# Mutational analysis of a nanobody designed against Gp206

The target is Gp206: MNKVTVLLERSPYRYVSVGILDNGYPDYRIQKFDEWTKRYKDMYLCDNAMQIDTAMEDFEYTKWLDPDPEVGAYRKWN

The starting binder is a nanobody (VHH) of 113 residues: DVQLQASGGGSVQAGGSLRLSCVASQNDPDLQLYGWYRQVPGSQRERVALIDDSGTEYAGSVEGRFTISRDNAKNSIYLQMNNLKPEDSAVYYCRAYGDGDYWGQGTQVTVSS

Predicted starting complex, target first:
């Protein structure tokens, strides 16, 4: 069972490490909160530390990676 | 709560070396990704180096000259800076991610020609 470590949270997104891949590298992911299931779901699987750090530094880059940026938090709640 | 303390900055002539240290206030096994960043007043902060369990990453401008390293026994990361140039002058900040996002207070590096 993989431990989820939350590196940064910027609603509706969170940036996580979910363990170690078979090649020994950390498994970095960007997740998005899904209002229907009340769970975070994987949105983007990062290749390396540089990629996830770039997304954490640049919220517009994170939104650009999101295939459905208007689904979820914008329309339902504030 | 983890606190980071950066040190090791100073003034050197071009071509010189400095070693920056960043000490975490406690051993936190959730800390996984560490970095050094730098900022010149009036400019955006620039990523310099990253380290995690898979290895290291560097900005192109410092690759081959700077080395980031980690000593888990001392809860510390380091930045060895060799062949320093005036362009490297900045305030250097360490950062750690792991169950939170933590920054050090910065240490000034000044390189004169």
């Amino acid at each position: 069972m993989n431990k989820v470590t939350v590196l940064l949270e910027r609603s509706p997104y969170r940036y996580v490490s979910v363990g170690i891949l078979d090649n020994g590298y950390p498994d970095y992911r960007i997740q998005k909160f899904d209002e229907w299931t009340k769970r975070y779901k994987d949105m983007y699987l990062c290749d390396n530390a540089m990629q996830i750090d770039t997304a954490m530094e640049d919220f517009e880059y994170t939104k650009w990676l999101d295939p459905d940026p208007e689904v979820g938090a914008y329309r339902k709640w504030n | 709560d983890v606190q980071l303390q950066a040190s090791g900055g100073g003034s050197v002539q071009a071509g010189g070396s400095l070693r920056l240290s960043c000490v975490a206030s406690q051993n936190d096994p959730d800390l996984q990704l560490y970095g050094w960043y730098r900022q010149v007043p009036g400019s955006q902060r620039e990523r310099v180096a990253l380290i995690d369990d898979s290895g290291t990453e560097y900005a192109g401008s410092v690759e081959g000259r700077f080395t980031i390293s980690r000593d888990n026994a001392k809860n510390s990361i380091y930045l060895q800076m060799n062949n320093l140039k005036p362009e490297d002058s900045a305030v250097y900040y360490c950062r750690a991610y792991g169950d939170g996002d933590y920054w050090g207070q910065g240490t000034q590096v000044t390189v004169s020609s």

The site on Gp206 combines strand residues, including Val6 to Arg10, Ile20, Gly24 to Pro26 and Tyr28, with a helical surface running from Ala49 to Glu57, preceded by the loop residue Asn48. Both chains are numbered sequentially, without an antibody numbering scheme. All structures and changes in binding described here are computed rather than measured.

## 1. Positions 30 and 99

The first step, p.Asp30Pro/p.Asp99Leu, replaces acidic residues in the binder loops CDR1 and CDR3 with nonpolar ones. The starting design has no reliable pose, so its residues have no assignable contacts. The pair is predicted to destabilize the complex and is discarded. The variant cannot be placed reliably either, leaving the loss unexplained.

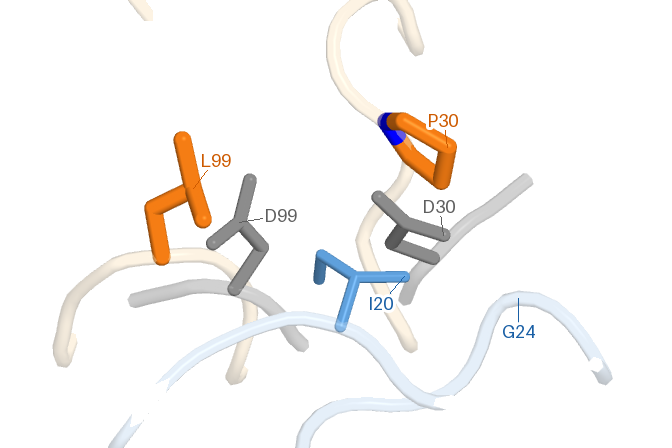
Mutations p.Asp30Pro/p.Asp99Leu with target Ile20 and Gly24; close-ups show old side chains in gray, new ones in orange and target residues in blue. In every panel, a dashed line is a polar contact in that particular model; the text counts only contacts that most of the models share.

## 2. Positions 52 and 100

With p.Asp52Ile/p.Gly100Trp, CDR2 loses a charge and a flexible CDR3 glycine gives way to a bulky aromatic residue. The variant is inferior to the start by the score. Its pose is uncertain, so no contact accounts for this.

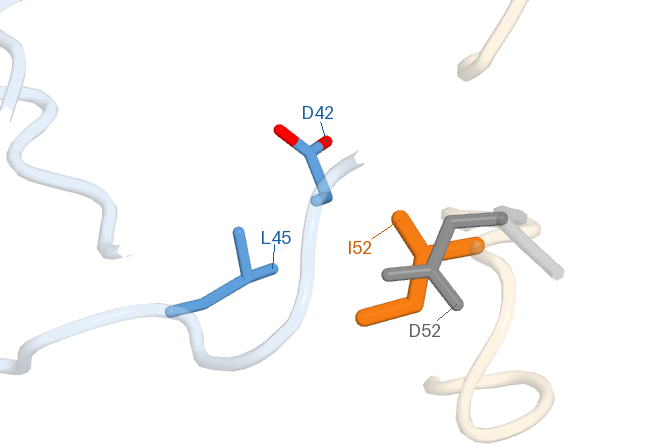
Mutation p.Asp52Ile with target Asp42 and Leu45.

## 3. Positions 30 and 54

The pair p.Asp30Asn/p.Ser54Val neutralizes a CDR1 carboxylate and puts a branched, nonpolar side chain in CDR2. Predicted stability is essentially unchanged, and the pose remains unresolved. The starting design is retained.

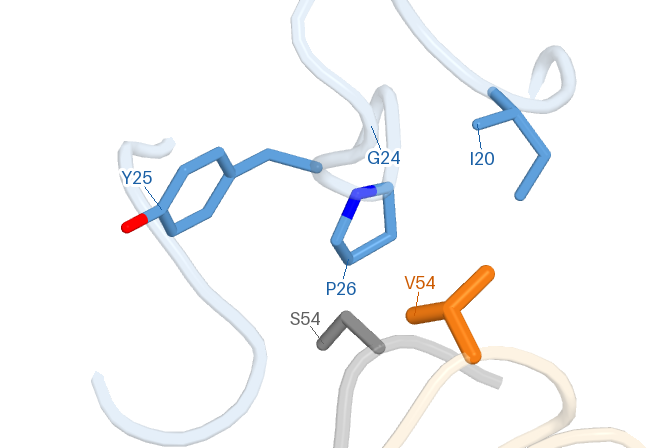
Mutation p.Ser54Val with target Ile20, Gly24, Tyr25 and Pro26.

## 4. Positions 33 and 53

In p.Leu33Arg/p.Asp53Glu, CDR1 gains a positive charge and an acidic CDR2 side chain lengthens by one methylene. The combination is predicted to destabilize the complex, with no dependable geometry to show why.

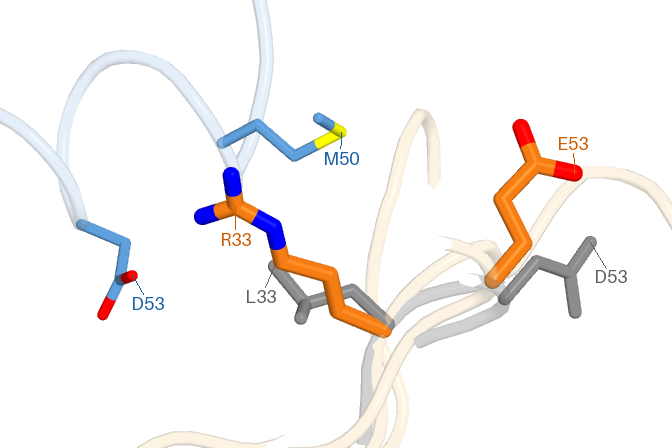
Binder mutations p.Leu33Arg/p.Asp53Glu with target Met50 and Asp53.

## 5. Positions 30, 32, 54 and 99

The set p.Asp30Pro/p.Gln32Glu/p.Ser54Asn/p.Asp99Asn restricts the CDR1 backbone, relocates a negative charge within that loop, and adds amides to CDR2 and CDR3. By the score it is inferior to the start. No clear pose emerges, and the individual effects cannot be separated.

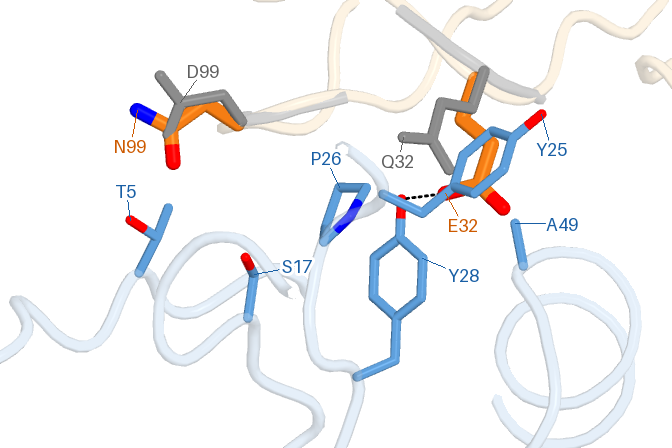
Mutations p.Gln32Glu/p.Asp99Asn with target Thr5, Ser17, Tyr25, Pro26, Tyr28 and Ala49.

## 6. Positions 98 and 99

Adjacent CDR3 residues change in p.Gly98Thr/p.Asp99Leu, making the loop bulkier and less acidic. This is predicted to destabilize the complex. Because the binder's placement is still uncertain, the cause is unknown.

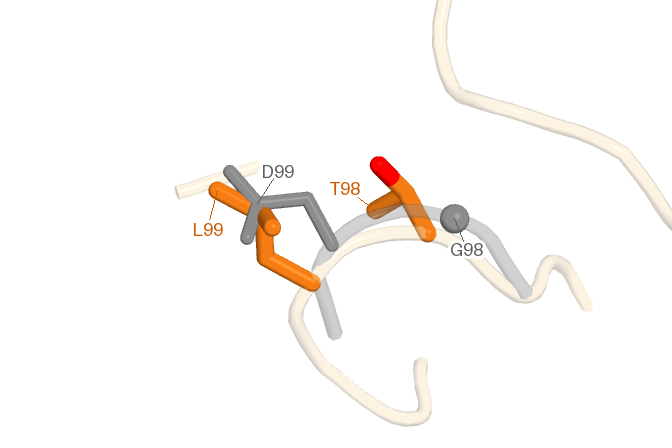
Mutations p.Gly98Thr/p.Asp99Leu, with no target residue near enough to be drawn.

## 7. Positions 32 and 50

The mutations p.Gln32Ser/p.Leu50Asp shorten a polar CDR1 side chain and exchange a hydrophobic CDR2 residue for an acidic one. The result is inferior by the score and offers no trustworthy interface to interpret.

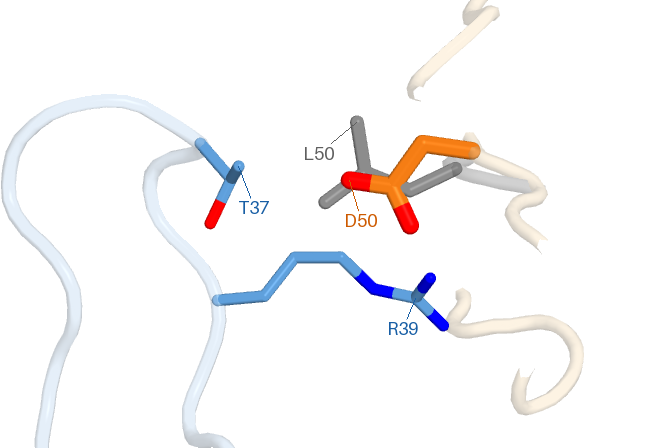
Mutation p.Leu50Asp with target Thr37 and Arg39.

## 8. Positions 52 and 97

In p.Asp52Met/p.Tyr97Trp, a flexible nonpolar chain replaces a CDR2 carboxylate, and an indole replaces a CDR3 phenol. The pair is predicted to destabilize the complex, again without a settled pose. The start remains the best design so far.

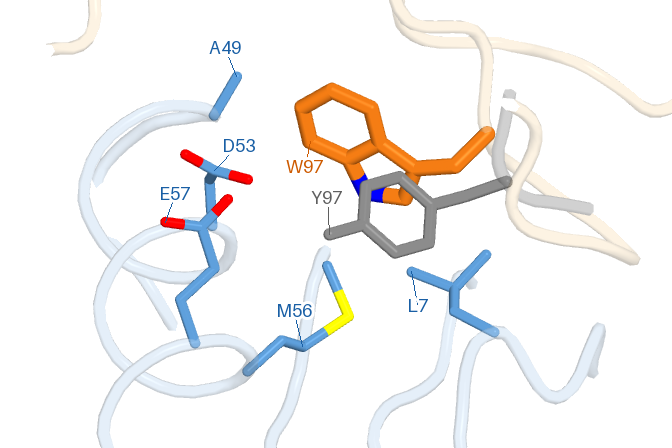
Mutation p.Tyr97Trp with target Leu7, Ala49, Asp53, Met56 and Glu57.

## 9. Positions 54 and 55

The pair p.Ser54Val/p.Gly55Asn enlarges two neighboring CDR2 residues, neither of which has defined contacts in the start. The variant is superior by the score and becomes the best design so far.

The binder now adopts a credible pose, with Val54 against target Ile20 and Pro26, and Asn55 against target Tyr25. Valine plausibly suits this nonpolar patch better than a serine hydroxyl does. However, it brings no net gain alongside p.Asp30Asn in step 3, so the benefit may depend on Asn55 or on the two together.

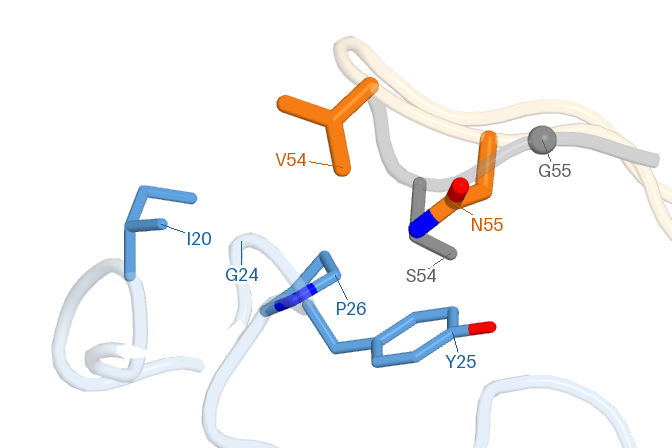
Mutations p.Ser54Val/p.Gly55Asn with target Ile20, Gly24, Tyr25 and Pro26.

## 10. Positions 95 and 100

Both mutations in p.Arg95Ile/p.Gly100Ser lie in CDR3. Binder Arg95 forms salt bridges with target Asp53 and Glu57, while Gly100 shares a backbone hydrogen bond with target Leu7. The pair is predicted to destabilize the complex greatly and is discarded.

The pose becomes uncertain. Isoleucine cannot pair with the acidic helix, which is a likely cause, although serine may also disfavor a backbone conformation open to glycine.

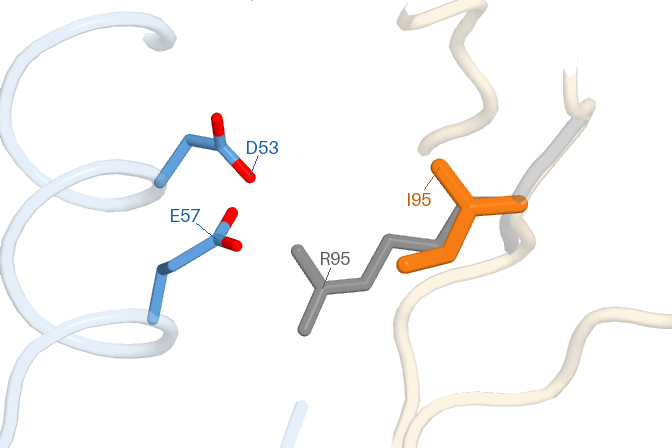
Mutation p.Arg95Ile with target Asp53 and Glu57.

## 11. Positions 33 and 57

This step applies p.Leu33Phe/p.Glu57Ser. In CDR1, Leu33 only grazes target Tyr28, Ala49, Ile52 and Met56. The binder's Glu57, in CDR2, rests against target Asn48, Ala49 and Met50 and hydrogen-bonds to the backbone of the latter two. By the score, the variant is far inferior to the step 9 design.

No reliable pose survives. Phenylalanine may crowd its surroundings, or serine may be too short to reach the start of the target helix.

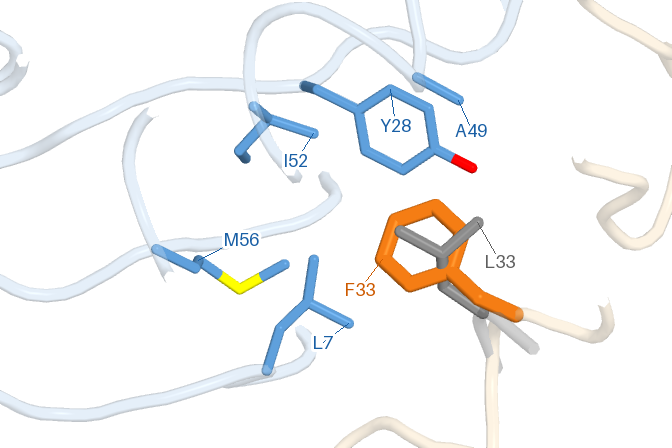
Mutation p.Leu33Phe with target Leu7, Tyr28, Ala49, Ile52 and Met56.

## 12. Positions 95 and 99

The pair p.Arg95Lys/p.Asp99Asn reshapes a positive side chain and removes a negative charge in CDR3. Beforehand, Arg95 pairs with target Asp53 and Glu57, and the Asp99 backbone hydrogen-bonds to that of target Val6 and Leu7. The change is predicted to stabilize the complex greatly, and both mutations are carried forward.

Lys95 keeps the salt bridges, and Asn99 keeps the backbone bonds. Nearby, binder Tyr97 gains a hydrogen bond to target Glu57, while binder Asp101 settles against target Leu8, although it also approaches the like charge of target Glu57. The smaller lysine may let the loop seat better, and asparagine may reduce repulsion from the acidic site. Neither effect is isolated, and p.Asp99Asn also belongs to the inferior set in step 5.

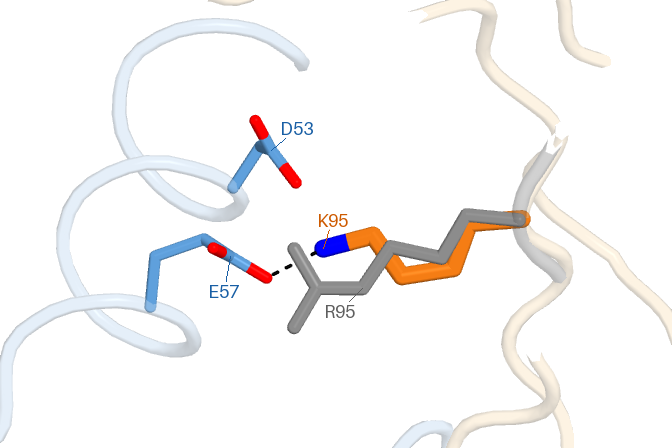
Mutation p.Arg95Lys with target Asp53 and Glu57.

## 13. Positions 30, 50, 97 and 98

All three loops change in p.Asp30Ser/p.Leu50Val/p.Tyr97Val/p.Gly98Leu. Asp30 brushes target Thr5, and Leu50 lies against target Ala49, Met50 and Asp53. Tyr97 contacts target Leu7, Leu8 and Met56 and hydrogen-bonds to target Asp53 and Glu57, while Gly98 makes a backbone bond with target Leu7. The variant is far inferior by the score and is not kept.

Its pose is undefined. Valine lacks both the ring and the hydroxyl of Tyr97, making that mutation a plausible cause, but shortening Leu50 or enlarging Gly98 could also contribute.

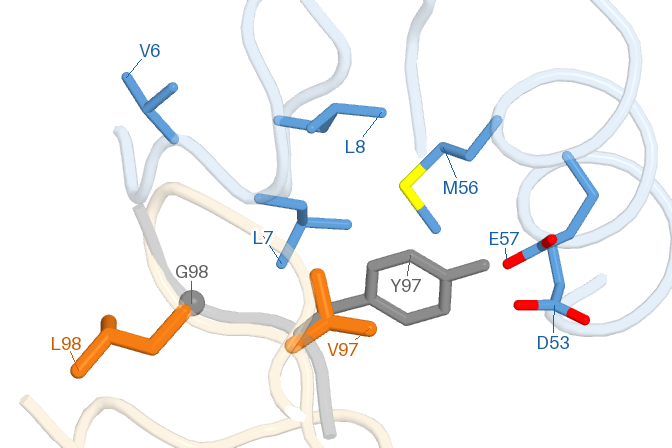
Mutations p.Tyr97Val/p.Gly98Leu with target Val6, Leu7, Leu8, Asp53, Met56 and Glu57.

## 14. Positions 53 and 97

The pair p.Asp53Asn/p.Tyr97Trp alters the binder's Asp53, a CDR2 residue without persistent contacts, and Tyr97, which spans the target's strand and helix. It is predicted to destabilize the complex greatly, so the step 12 design stands.

Here the pose persists. Asn53 likewise has no lasting partner. Trp97 still contacts target Leu7, Leu8 and Met56 and hydrogen-bonds to target Asp53, but it merely rests against target Glu57, and binder Asp101 loses its contact with target Leu8. These changes point to position 97, where the larger indole probably cannot reproduce the bonding geometry of the tyrosine hydroxyl.

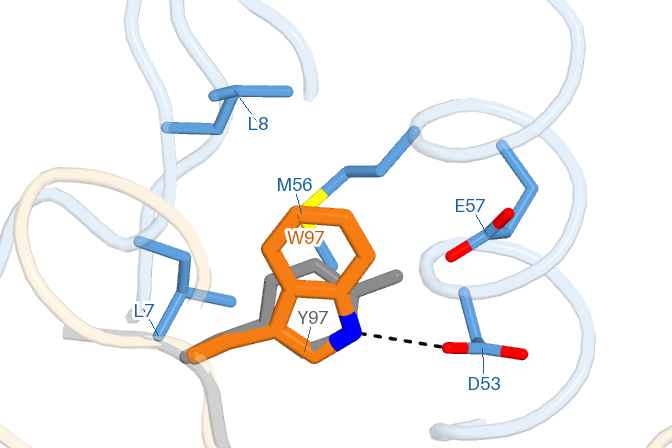
Mutation p.Tyr97Trp with target Leu7, Leu8, Asp53, Met56 and Glu57.

## 15. Positions 29, 32, 53 and 98

This step applies p.Pro29Lys/p.Gln32Leu/p.Asp53Asn/p.Gly98Asp. Binder Pro29 and Asp53 have no persistent contacts, Gln32 in CDR1 lies against target Thr5 and Leu7, and Gly98 bonds to the backbone of target Leu7. The set is predicted to stabilize the complex, and all four mutations are retained.

Leu32 now packs against target Leu7 and Tyr28. Lys29 finds no steady partner, Asn53 skims target Ile20 and Pro26, and Asp98 loses the backbone bond, only brushing target Val6 and Leu7. Elsewhere, binder Leu33 and Asp52 gain packing against target Leu7 and Tyr28, respectively. In exchange, binder Tyr37 loses packing against target Asp53, and binder Glu57 gives up its contact with target Asn48 and its hydrogen bond to target Ala49. Better burial of target Leu7 and Tyr28 may outweigh these losses, though no single mutation can be credited.

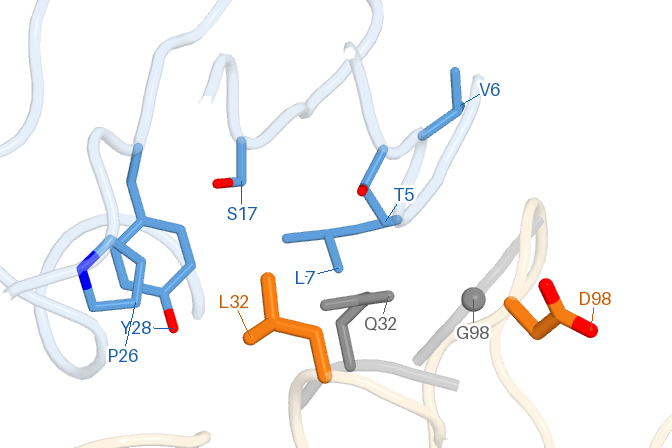
Mutations p.Gln32Leu/p.Gly98Asp with target Thr5, Val6, Leu7, Ser17, Pro26 and Tyr28.

## 16. Positions 52 and 97

The next mutations are p.Asp52Glu/p.Tyr97Ile. In CDR2, Asp52 sits against target Pro26 and Tyr28 and hydrogen-bonds to the latter, while Tyr97 links target Leu7 and Leu8 to the acidic helix. The variant is far inferior by the score to the best design so far.

The binder can no longer be placed reliably. Isoleucine, like valine in step 13, cannot supply the tyrosine's hydrogen bonds, and the longer glutamate may overshoot target Tyr28.

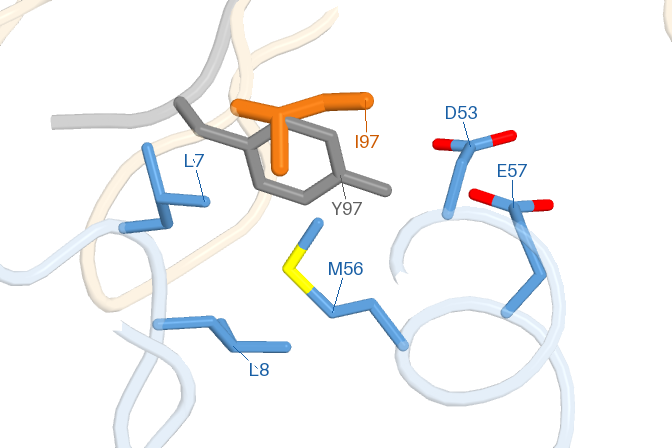
Mutation p.Tyr97Ile with target Leu7, Leu8, Asp53, Met56 and Glu57.

## 17. Positions 32, 54, 95 and 99

The set p.Leu32Glu/p.Val54Met/p.Lys95His/p.Asn99Val spans all three loops. Leu32 contacts target Leu7 and Tyr28, and Val54 covers target Gly24 to Pro26. Lys95 pairs with target Asp53 and Glu57, and Asn99 makes backbone bonds with target Val6 and Leu7. The set is predicted to destabilize the complex greatly and is discarded.

Without a dependable pose, the reasons are conjectural. Glutamate brings charge to a nonpolar patch, and histidine, shorter than lysine and mostly neutral, probably weakens the salt bridges. The other mutations may add to the loss.

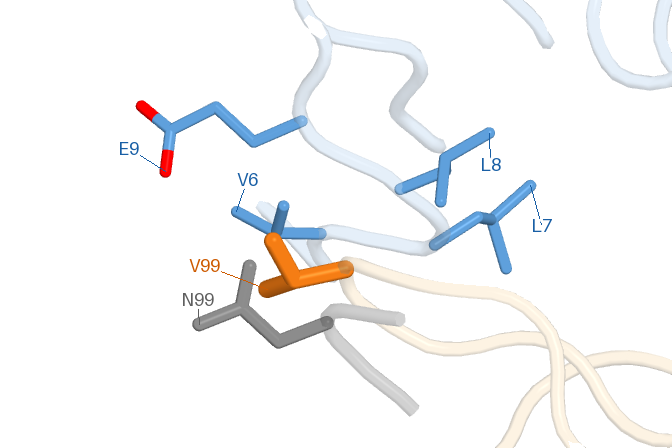
Mutation p.Asn99Val with target Val6, Leu7, Leu8 and Glu9.

## 18. Positions 33 and 50

In p.Leu33Phe/p.Leu50Phe, aromatic rings replace a CDR1 leucine that contacts target Leu7 and a CDR2 leucine that contacts target Ala49, Met50 and Asp53. By the score the result is far inferior, and neither mutation is kept.

The pose again becomes uncertain. The rigid rings may be too bulky for the space beside the target helix, a reading consistent with step 11, although p.Leu33Phe is never tested alone.

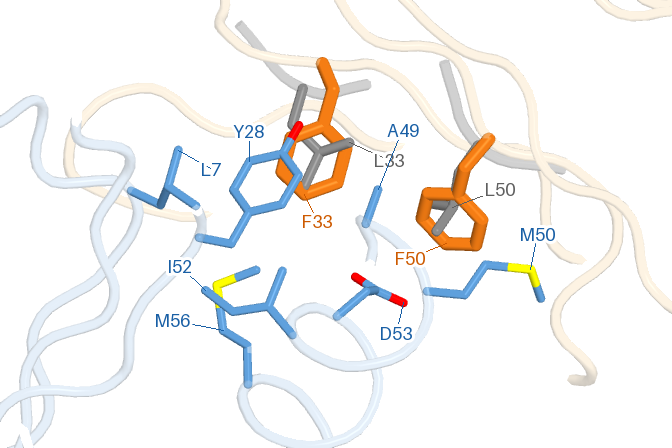
Mutations p.Leu33Phe/p.Leu50Phe with target Leu7, Tyr28, Ala49, Met50, Ile52, Asp53 and Met56.

## The resulting design and the preferences of Gp206

The best design overall comes from step 15 and carries p.Pro29Lys/p.Gln32Leu/p.Asp53Asn/p.Ser54Val/p.Gly55Asn/p.Arg95Lys/p.Gly98Asp/p.Asp99Asn. It is far superior to the start by the score, and its interface is predicted with confidence.

Its sequence is: DVQLQASGGGSVQAGGSLRLSCVASQNDKDLLLYGWYRQVPGSQRERVALIDNVNTEYAGSVEGRFTISRDNAKNSIYLQMNNLKPEDSAVYYCKAYDNGDYWGQGTQVTVSS

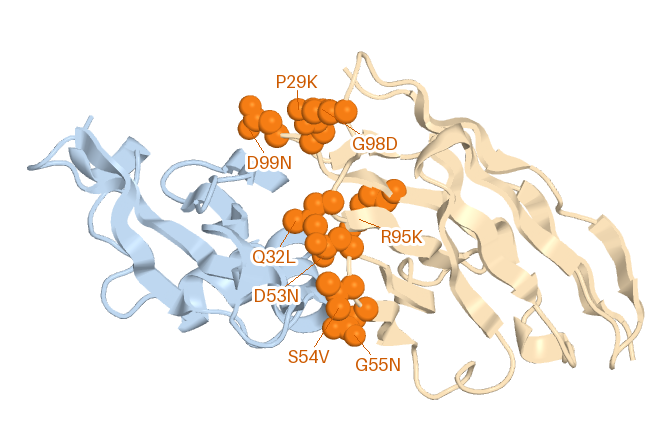
The whole final complex, with the target in pale blue, the binder in pale orange and side chains that differ from the start as orange spheres.

The predictions favor a binder that meets the acidic helix with positive charges and hydroxyl groups. Lys95 and Tyr97 each engage target Asp53 and Glu57, and the tyrosine also packs against target Leu7, Leu8 and Met56. From the framework, which is not varied here, Tyr37 and Arg47 engage target Asp53, and Arg47 also hydrogen-bonds to target Thr54.

Along the target strand, the modelled interface relies on backbone pairing by Asn99 and Gly100, with Asp101 contacting target Leu8 and forming a salt bridge to target Arg10. The nonpolar patches favor aliphatic residues of moderate size: Leu32 and Leu33 around target Leu7, Leu50 on the helix, and Val54 over target Gly24 to Pro26. Beside them, the short polar residues Asp52 and Asn55 meet target Tyr28 and Tyr25, respectively.

The predictions disfavor losing the positive charge at binder position 95, replacing Tyr97 with tryptophan or an aliphatic residue, enlarging Gly100 or Asp52, and placing charges or phenylalanine among the interface leucines. Because every step combines mutations, these preferences remain inferences about individual positions.